# Redesigning a minibinder against a Klebsiella DUF2272 domain-containing protein

Target sequence: MPFSAQQLSQVVINEWDRWGTYPGTPNLKSQHLESQAKFSPIVHQYWQSIGADLDGTSPYAWSAAFICFCIKQIGYTGHDFPLKSYHSEYCAYIYAGKYPKFSLLDPELTPVQVGDIICKRRPDANGNYHEPLTYYSAISFYNNILVDDNNNFDSHSDIVIEVNDGTILAVGGNVSDAVASSTYDLTSNGGLNMNDAPFLAIIRINS

Starting binder: MSPTERSLKEARKAYAKNAEDYTEVYEELVNNPGAPKETQEKWIKMLRVIAEEMGRLAAEIAALERALA

Predicted complex (target, then binder):
């Protein structure tokens, strides 16, 4: 595992500690942590990492800004990683080879490692999933994004901090209105289990 | 079907889809010489993007084929 991947995991754990949202903390979403006086300025820091003047009271999803913040905290810049407010946008640029310090990898075939960024499709407001739903079906959508970034689509990314036998623990922003963890299943080959969500990609720091 | 076999099948589908898209955009470009300059430039950009992605897909397909050999 590259030294940078260990650094990324530690940055994410430090942010998670700032929010105090460990497993077993009840009902985080009903507490609306992101908009509270303690946490809204922290969300502002995430937005500032991509040049936006927003905070935890703003009506915009900040999960991609959180990823960009963590990447910058380990010394990367906008030359190294595409600083975008949409996960689908930075995935498109990485797949296109525009940011060679990172790889976009097939989540079904790639054994998950600590420090991986895992990206999944989000459903619409009615709970319905739309294309793209797989690593390969996303490619034509990335083409459209590269030509016109208004073609972005809703997605979510978490950073892997722990790989266990058959499961992983990952931390992301805007999870129940906070920085919080999720647990995902692995297949017998160590890749992401598509029954948990339509995973589109793993983003990995190249060594 | 193994995960590698499934991925190879999906990669080949993605390649075929990109080739179809390339043909469709190419036909728009050549059949519309009077289209606004901005529109023609967008089509040319899309052709370049698709061609580059097909190259990456071809490399991925080759790697998957080697893994199954």
């Amino acid at each position: 595992m590259p030294f940078s991947a260990q650094q990324l995991s530690q940055v994410v754990i430090n942010e998670w500690d700032r929010w105090g949202t460990y497993p077993g903390t009840p009902n985080l979403k009903s507490q609306h942590l992101e908009s509270q006086a303690k946490f809204s300025p922290i969300v502002h820091q995430y937005w500032q990492s991509i040049g936006a003047d927003l905070d935890g009271t703003s009506p915009y999803a900040w999960s991609a800004a959180f990823i960009c913040f963590c990447i910058k905290q380990i010394g990367y810049t906008g030359h190294d990683f595409p600083l975008k407010s949409y996960h689908s946008e930075y995935c498109a640029y990485i797949y296109a080879g525009k940011y060679p310090k990172f790889s976009l990898l097939d989540p079904e075939l790639t054994p998950v490692q600590v420090g991986d960024i895992i990206c999944k499709r989000r459903p619409d407001a009615n709970g319905n999933y739309h294309e793209p739903l797989t690593y390969y079906s996303a490619i034509s959508f990335y083409n459209n994004i590269l030509v016109d970034d208004n073609n972005n689509f809703d997605s979510h990314s978490d950073i892997v901090i722990e790989v266990n036998d058959g499961t992983i623990l990952a931390v992301g922003g805007n999870v129940s209105d906070a920085v919080a963890s999720s647990t995902y299943d692995l297949t017998s080959n160590g890749g992401l289990n598509m029954n948990d969500a339509p995973f589109l990609a793993i983003i990995r720091i190249n060594s | 079907m193994s995960p590698t076999e499934r991925s190879l099948k999906e990669a080949r589908k993605a390649y075929a889809k990109n080739a179809e898209d390339y043909t469709e955009v190419y036909e728009e470009l050549v059949n519309n010489p009077g289209a606004p300059k901005e529109t023609q430039e967008k089509w040319i950009k899309m052709l370049r993007v698709i061609a580059e992605e097909m190259g990456r897909l071809a490399a991925e397909i080759a790697a998957l084929e080697r893994a199954l050999a």

All structures and binding effects here were predicted from modelled interfaces, not measured.

## Step 1: R6Y/A11L

Following R6Y/A11L, the binder was predicted to bind far more weakly, and the starting design remained the running best. On the binder's first helix, R6 had formed a salt bridge with the target's E108, and A11 had rested against its Y136. The variant had no reliable pose, so lost charge and added bulk were both suspects.

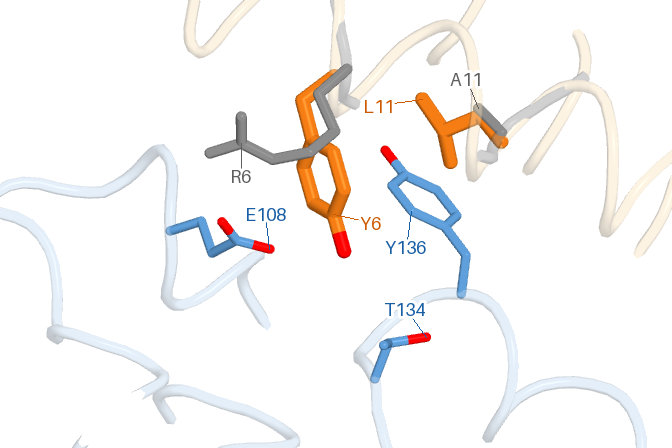
R6Y/A11L overlaid on the earlier pose near target E108 and Y136, with old side chains gray, new ones orange and target residues blue. These views use one predicted model apiece and draw its polar contacts as dashes; the discussion ignores those that don't recur across predictions.

## Step 2: E53F

Predicted binding improved after E53F, which became the running best. On the binder's second helix, glutamate had lain against the target's Y95, I139 and N143. Phenylalanine kept those neighbors and added A96, Y142 and L146. This largely hydrophobic pocket probably suited a nonpolar side chain better than a charge.

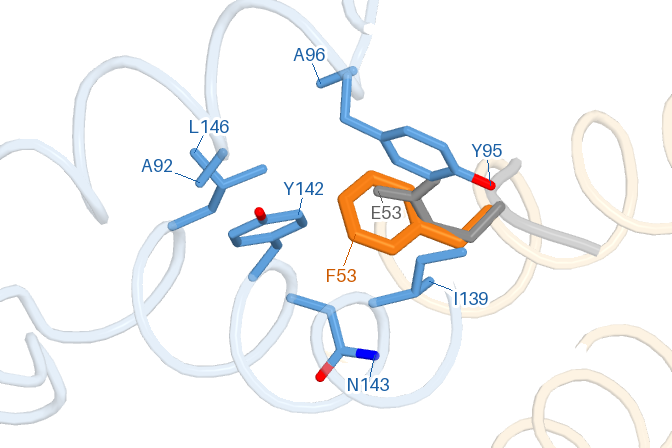
E53F among target Y95, I139, Y142, N143 and L146.

## Step 3: E52D

Computed against the running best, E52D left binding about level and was not kept. The binder's second-helix glutamate had only grazed target K98, and the shorter aspartate only grazed target A96. Neither acid appeared to contribute much.

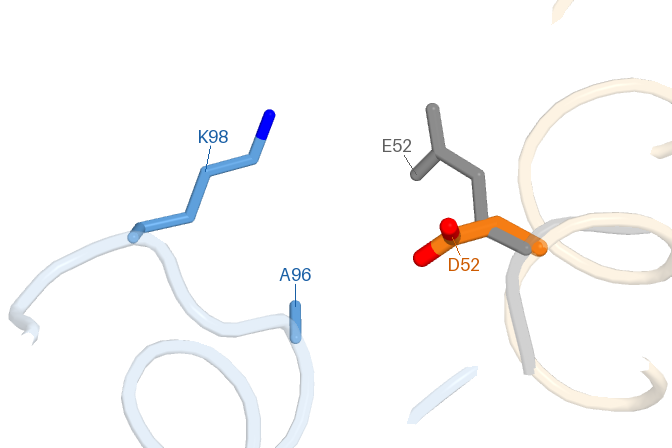
E52D beside target A96 and K98.

## Step 4: A11S/R56F

With the running best as the baseline, A11S/R56F sharply lowered predicted affinity and was dropped. The binder's R56, on the second helix, had hydrogen-bonded to target Y135 and the backbones of Y95 and L104. Phenylalanine could not make those bonds, while serine brought a polar group to the binder's contact with target Y136. No dependable pose emerged, and the two effects could not be separated.

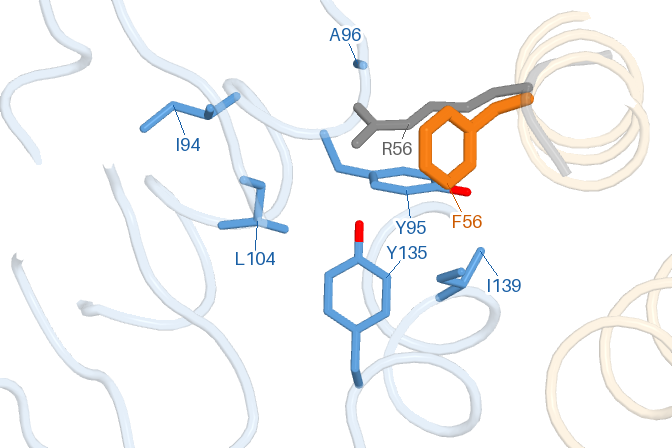
R56F overlaid on the earlier pose near target Y95, L104 and Y135.

## Step 5: S7W

Upon S7W, the complex was predicted to form far less readily, so the running best stood. The binder's first-helix serine had hydrogen-bonded to D106 and touched L109, both in a target loop. Tryptophan gave no trustworthy pose, plausibly because its rings were too large for that snug, partly polar spot.

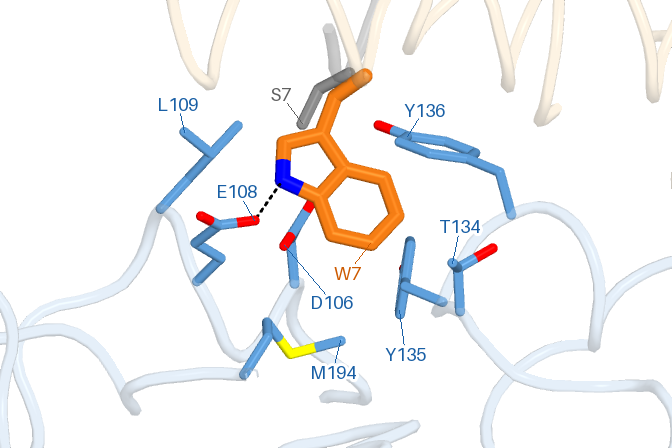
S7W near target D106, L109 and Y136.

## Step 6: F53L/R56I

The model suggested that F53L/R56I greatly enhanced recognition of the target, and the pair became the running best. Leucine reached the same pocket residues as phenylalanine. Isoleucine gave up arginine's hydrogen bonds and packed against target Y95 and A96. Elsewhere, the binder's V49 and I50 gained contacts with target V147 and N143, respectively. Smaller side chains may have let the helix seat better, though neither replacement was tested alone.

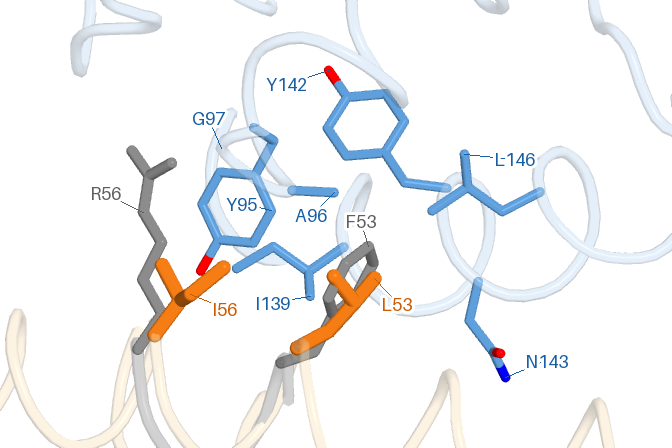
F53L/R56I against target Y95, A96, I139 and Y142.

## Step 7: V25T/L64M

Following V25T/L64M, the binder was expected to bind more strongly, and both replacements were carried forward. Position 25, on the first helix, had no stable target contact before or after. Near the end of the second helix, L64 had merely brushed the target's L109 and Y136, whereas methionine packed against both. Its longer, flexible chain offered the likelier explanation, although it was not isolated.

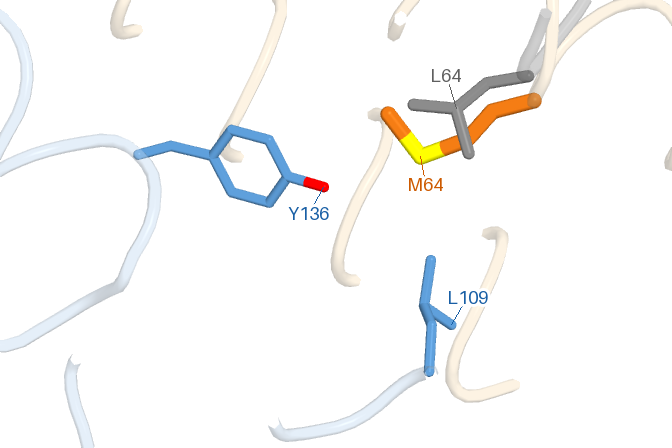
L64M beside target L109 and Y136.

## Step 8: R6W

Predicted binding fell after R6W, and the binder kept its arginine. Tryptophan lost the salt bridge to target E108 and found no lasting contact in return. The binder's M64 also slipped off target L109. A large ring seemed a poor substitute for a positive charge facing this acidic loop.

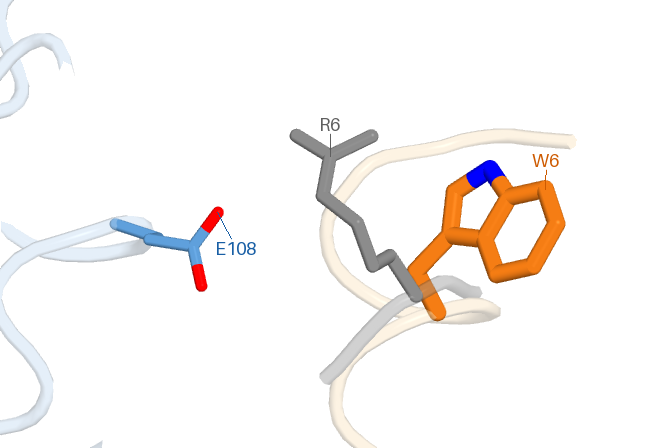
R6W near target E108.

## Step 9: R6I/I56R

Computed against the running best, R6I/I56R weakened binding and was set aside. Like tryptophan, isoleucine at binder position 6 lost the bridge to target E108 and made no steady contact. The restored R56 still packed against target Y95 and A96 and added a hydrogen bond to the Y95 backbone. The missing salt bridge was therefore the more plausible cause.

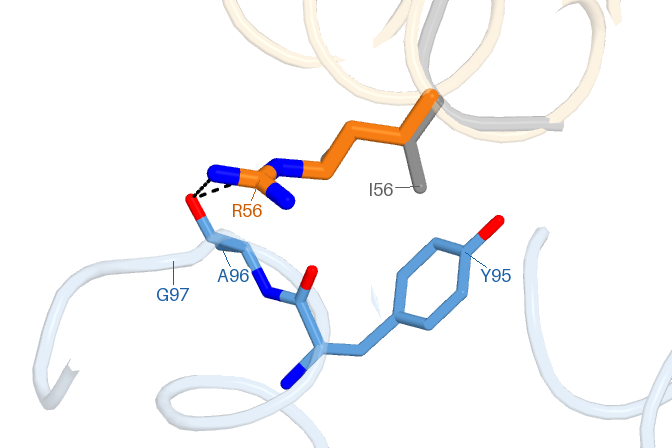
I56R beside target Y95 and A96.

## Step 10: V49L/I50S

Relative to the running best, V49L/I50S lowered predicted affinity and was discarded. On the binder's second helix, V49 had touched the target's N143, L146 and V147, but leucine retained only L146. Serine scarcely reached N143, where I50 had packed. The binder's N18 and M46 lost their contacts with N143 too, suggesting that the pair loosened the fit around this target helix.

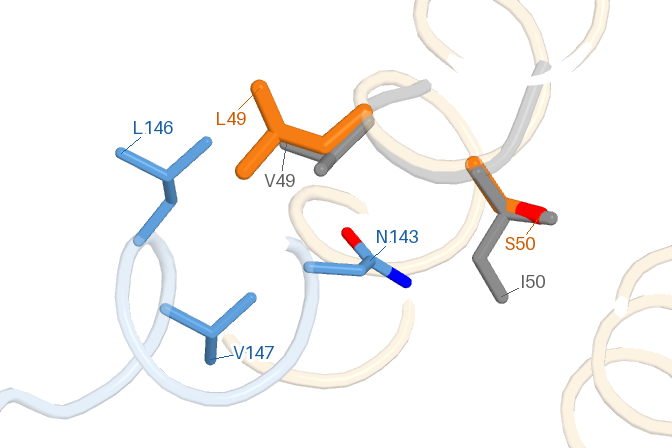
V49L/I50S facing target N143, L146 and V147.

## Step 11: N18S/I56R

Upon N18S/I56R, the complex was predicted to form about as readily, leaving the running best unchanged. The binder's first-helix N18 had hydrogen-bonded to target N143, which the shorter serine hardly reached. R56 again bonded to the backbone of target Y95. Either the asparagine's bond mattered little or the arginine made up for it.

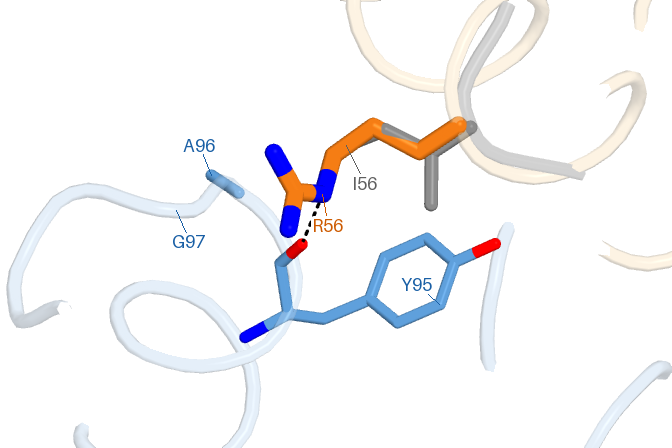
I56R next to target Y95, A96 and G97.

## Step 12: Y15F/I56R

The model suggested that Y15F/I56R had little effect on recognition, and it was not adopted. Neither tyrosine nor phenylalanine at position 15, on the binder's first helix, held a target contact. R56 packed against target Y95 and A96 with the same backbone bond as before. Arginine and isoleucine thus looked interchangeable here, which pointed to R6I for the loss in step 9 and hinted at F53L for the gain in step 6.

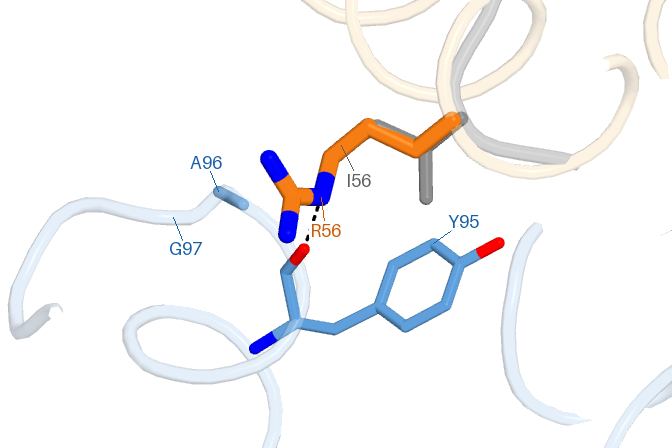
I56R alongside target Y95 and A96.

## Step 13: A14L

Following A14L, the binder was predicted to bind much more weakly, so alanine stayed. On the first helix, A14 had sat against target Y136, and leucine reached I139 as well. However, the binder's N18 and M46 lost hold of target N143, and its K42 lost a salt bridge to target D148. The extra bulk probably shifted the binder, disrupting contacts farther along the interface.

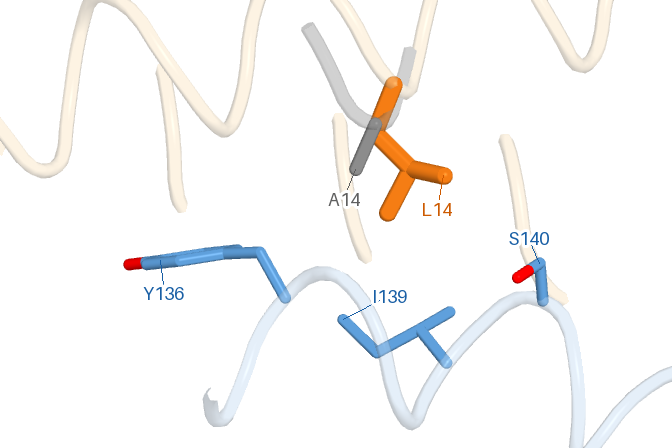
A14L against target Y136 and I139.

## Step 14: R6K/L53M

Predicted binding was essentially unchanged after R6K/L53M, and the running best stood. Lysine preserved the salt bridge with target E108, supporting the idea that charge was what counted at binder position 6. Methionine kept the target's Y95, A96 and I139 but lost Y142, N143 and L146. The contacts did not explain why this thinner packing carried no evident cost.

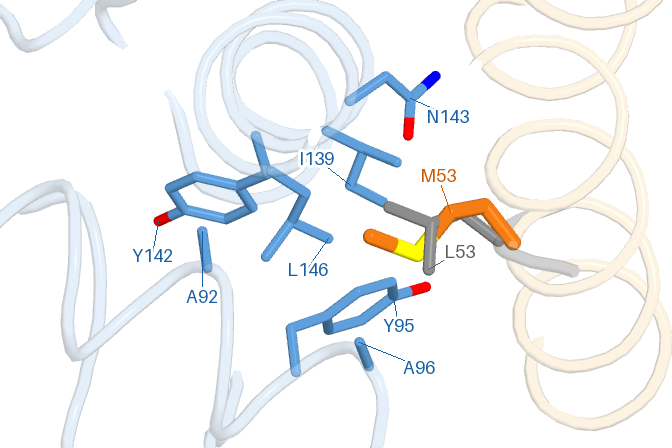
L53M among target Y95, A96, I139 and Y142.

## Step 15: V49K/E52R

Computed against the running best, V49K/E52R was far worse for binding and was rejected. Lysine kept only target L146 from valine's contacts. Arginine, unlike the peripheral glutamate, packed against target A96 and hydrogen-bonded to its backbone. Both new side chains placed positive charge near the target's K98, and that repulsion, along with the lost packing, probably outweighed the new bond.

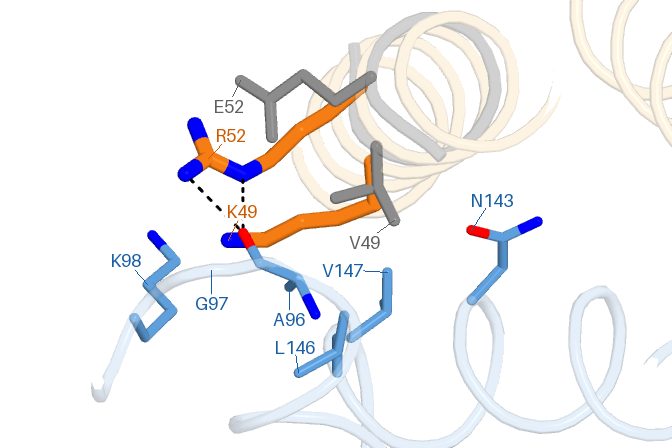
V49K/E52R near target A96, K98 and L146.

## Step 16: E10S/D21E

With the running best as the baseline, E10S/D21E reduced predicted affinity and was not retained. On the binder's first helix, serine touched target Y136 as E10 had, and E21 hydrogen-bonded to target S140, which D21 had only skimmed. Those local contacts did not explain the decline. A small shift in pose might have, since the binder's R6 lost its bridge to target E108 and its S7 and M46 lost packing.

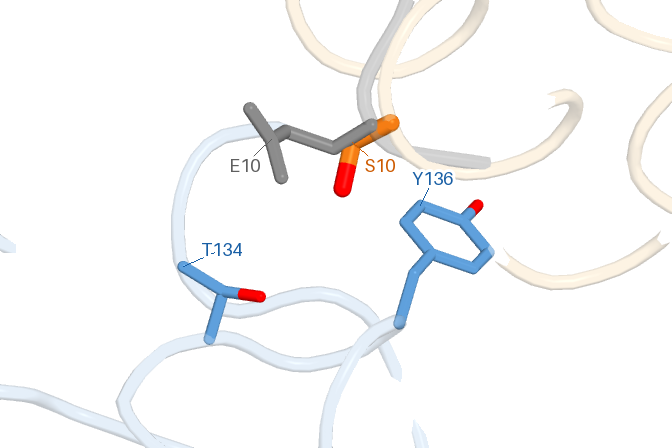
E10S beside target T134 and Y136.

## Step 17: L53W

Upon L53W, the complex was predicted to form much less readily, and leucine stayed. The binder's L53 had filled the target pocket between Y95, I139 and Y142, but tryptophan yielded no credible pose. A pocket that accepted leucine, methionine and phenylalanine apparently had no room for the double ring.

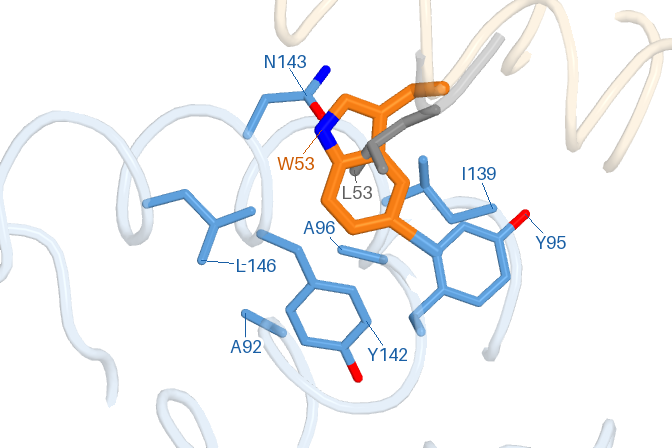
L53W at the target pocket lined by Y95, I139, Y142 and L146.

## The final design

The best design overall came from step 7. It carried V25T/E53L/R56I/L64M relative to the start and was predicted to bind far better, with a confidently modelled interface.

Final binder: MSPTERSLKEARKAYAKNAEDYTETYEELVNNPGAPKETQEKWIKMLRVIAELMGILAAEIAAMERALA

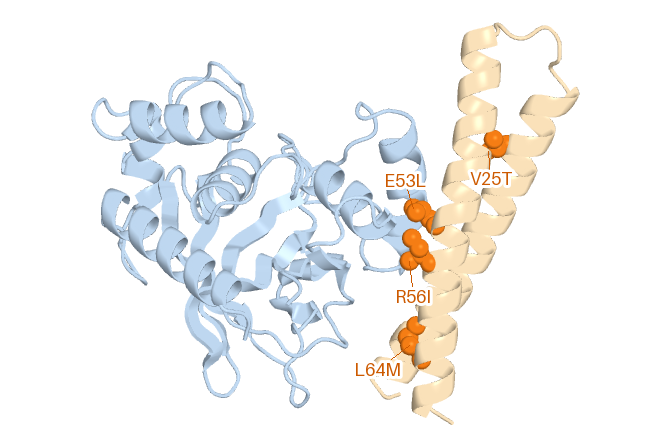
The whole final complex, with the target pale blue, the binder pale orange and side chains changed from the start as orange spheres.

## What this target wants from a binder

The predictions favor a medium-sized hydrophobic side chain at binder position 53, in the pocket formed by the target's Y95, A96, I139, Y142, N143 and L146. Leucine featured in the best design and methionine appeared comparable, while glutamate fared worse and tryptophan seemed too large. Around it, they favor keeping the binder's V49 and I50 against the target helix bearing N143, with isoleucine or arginine at position 56 over target Y95 and A96.

Near the target's L109 and Y136, the predictions favor small residues at binder positions 7 and 14, and probably 11, with methionine at 64 likely helping. Binder position 6 appears to need arginine or lysine to pair with target E108.

The changes to avoid, according to the models, are added bulk where the first helix lies close to the target, loss of the positive charge at position 6, and new positive charge near target K98. An extra local contact was no guarantee of better predicted binding when contacts elsewhere gave way.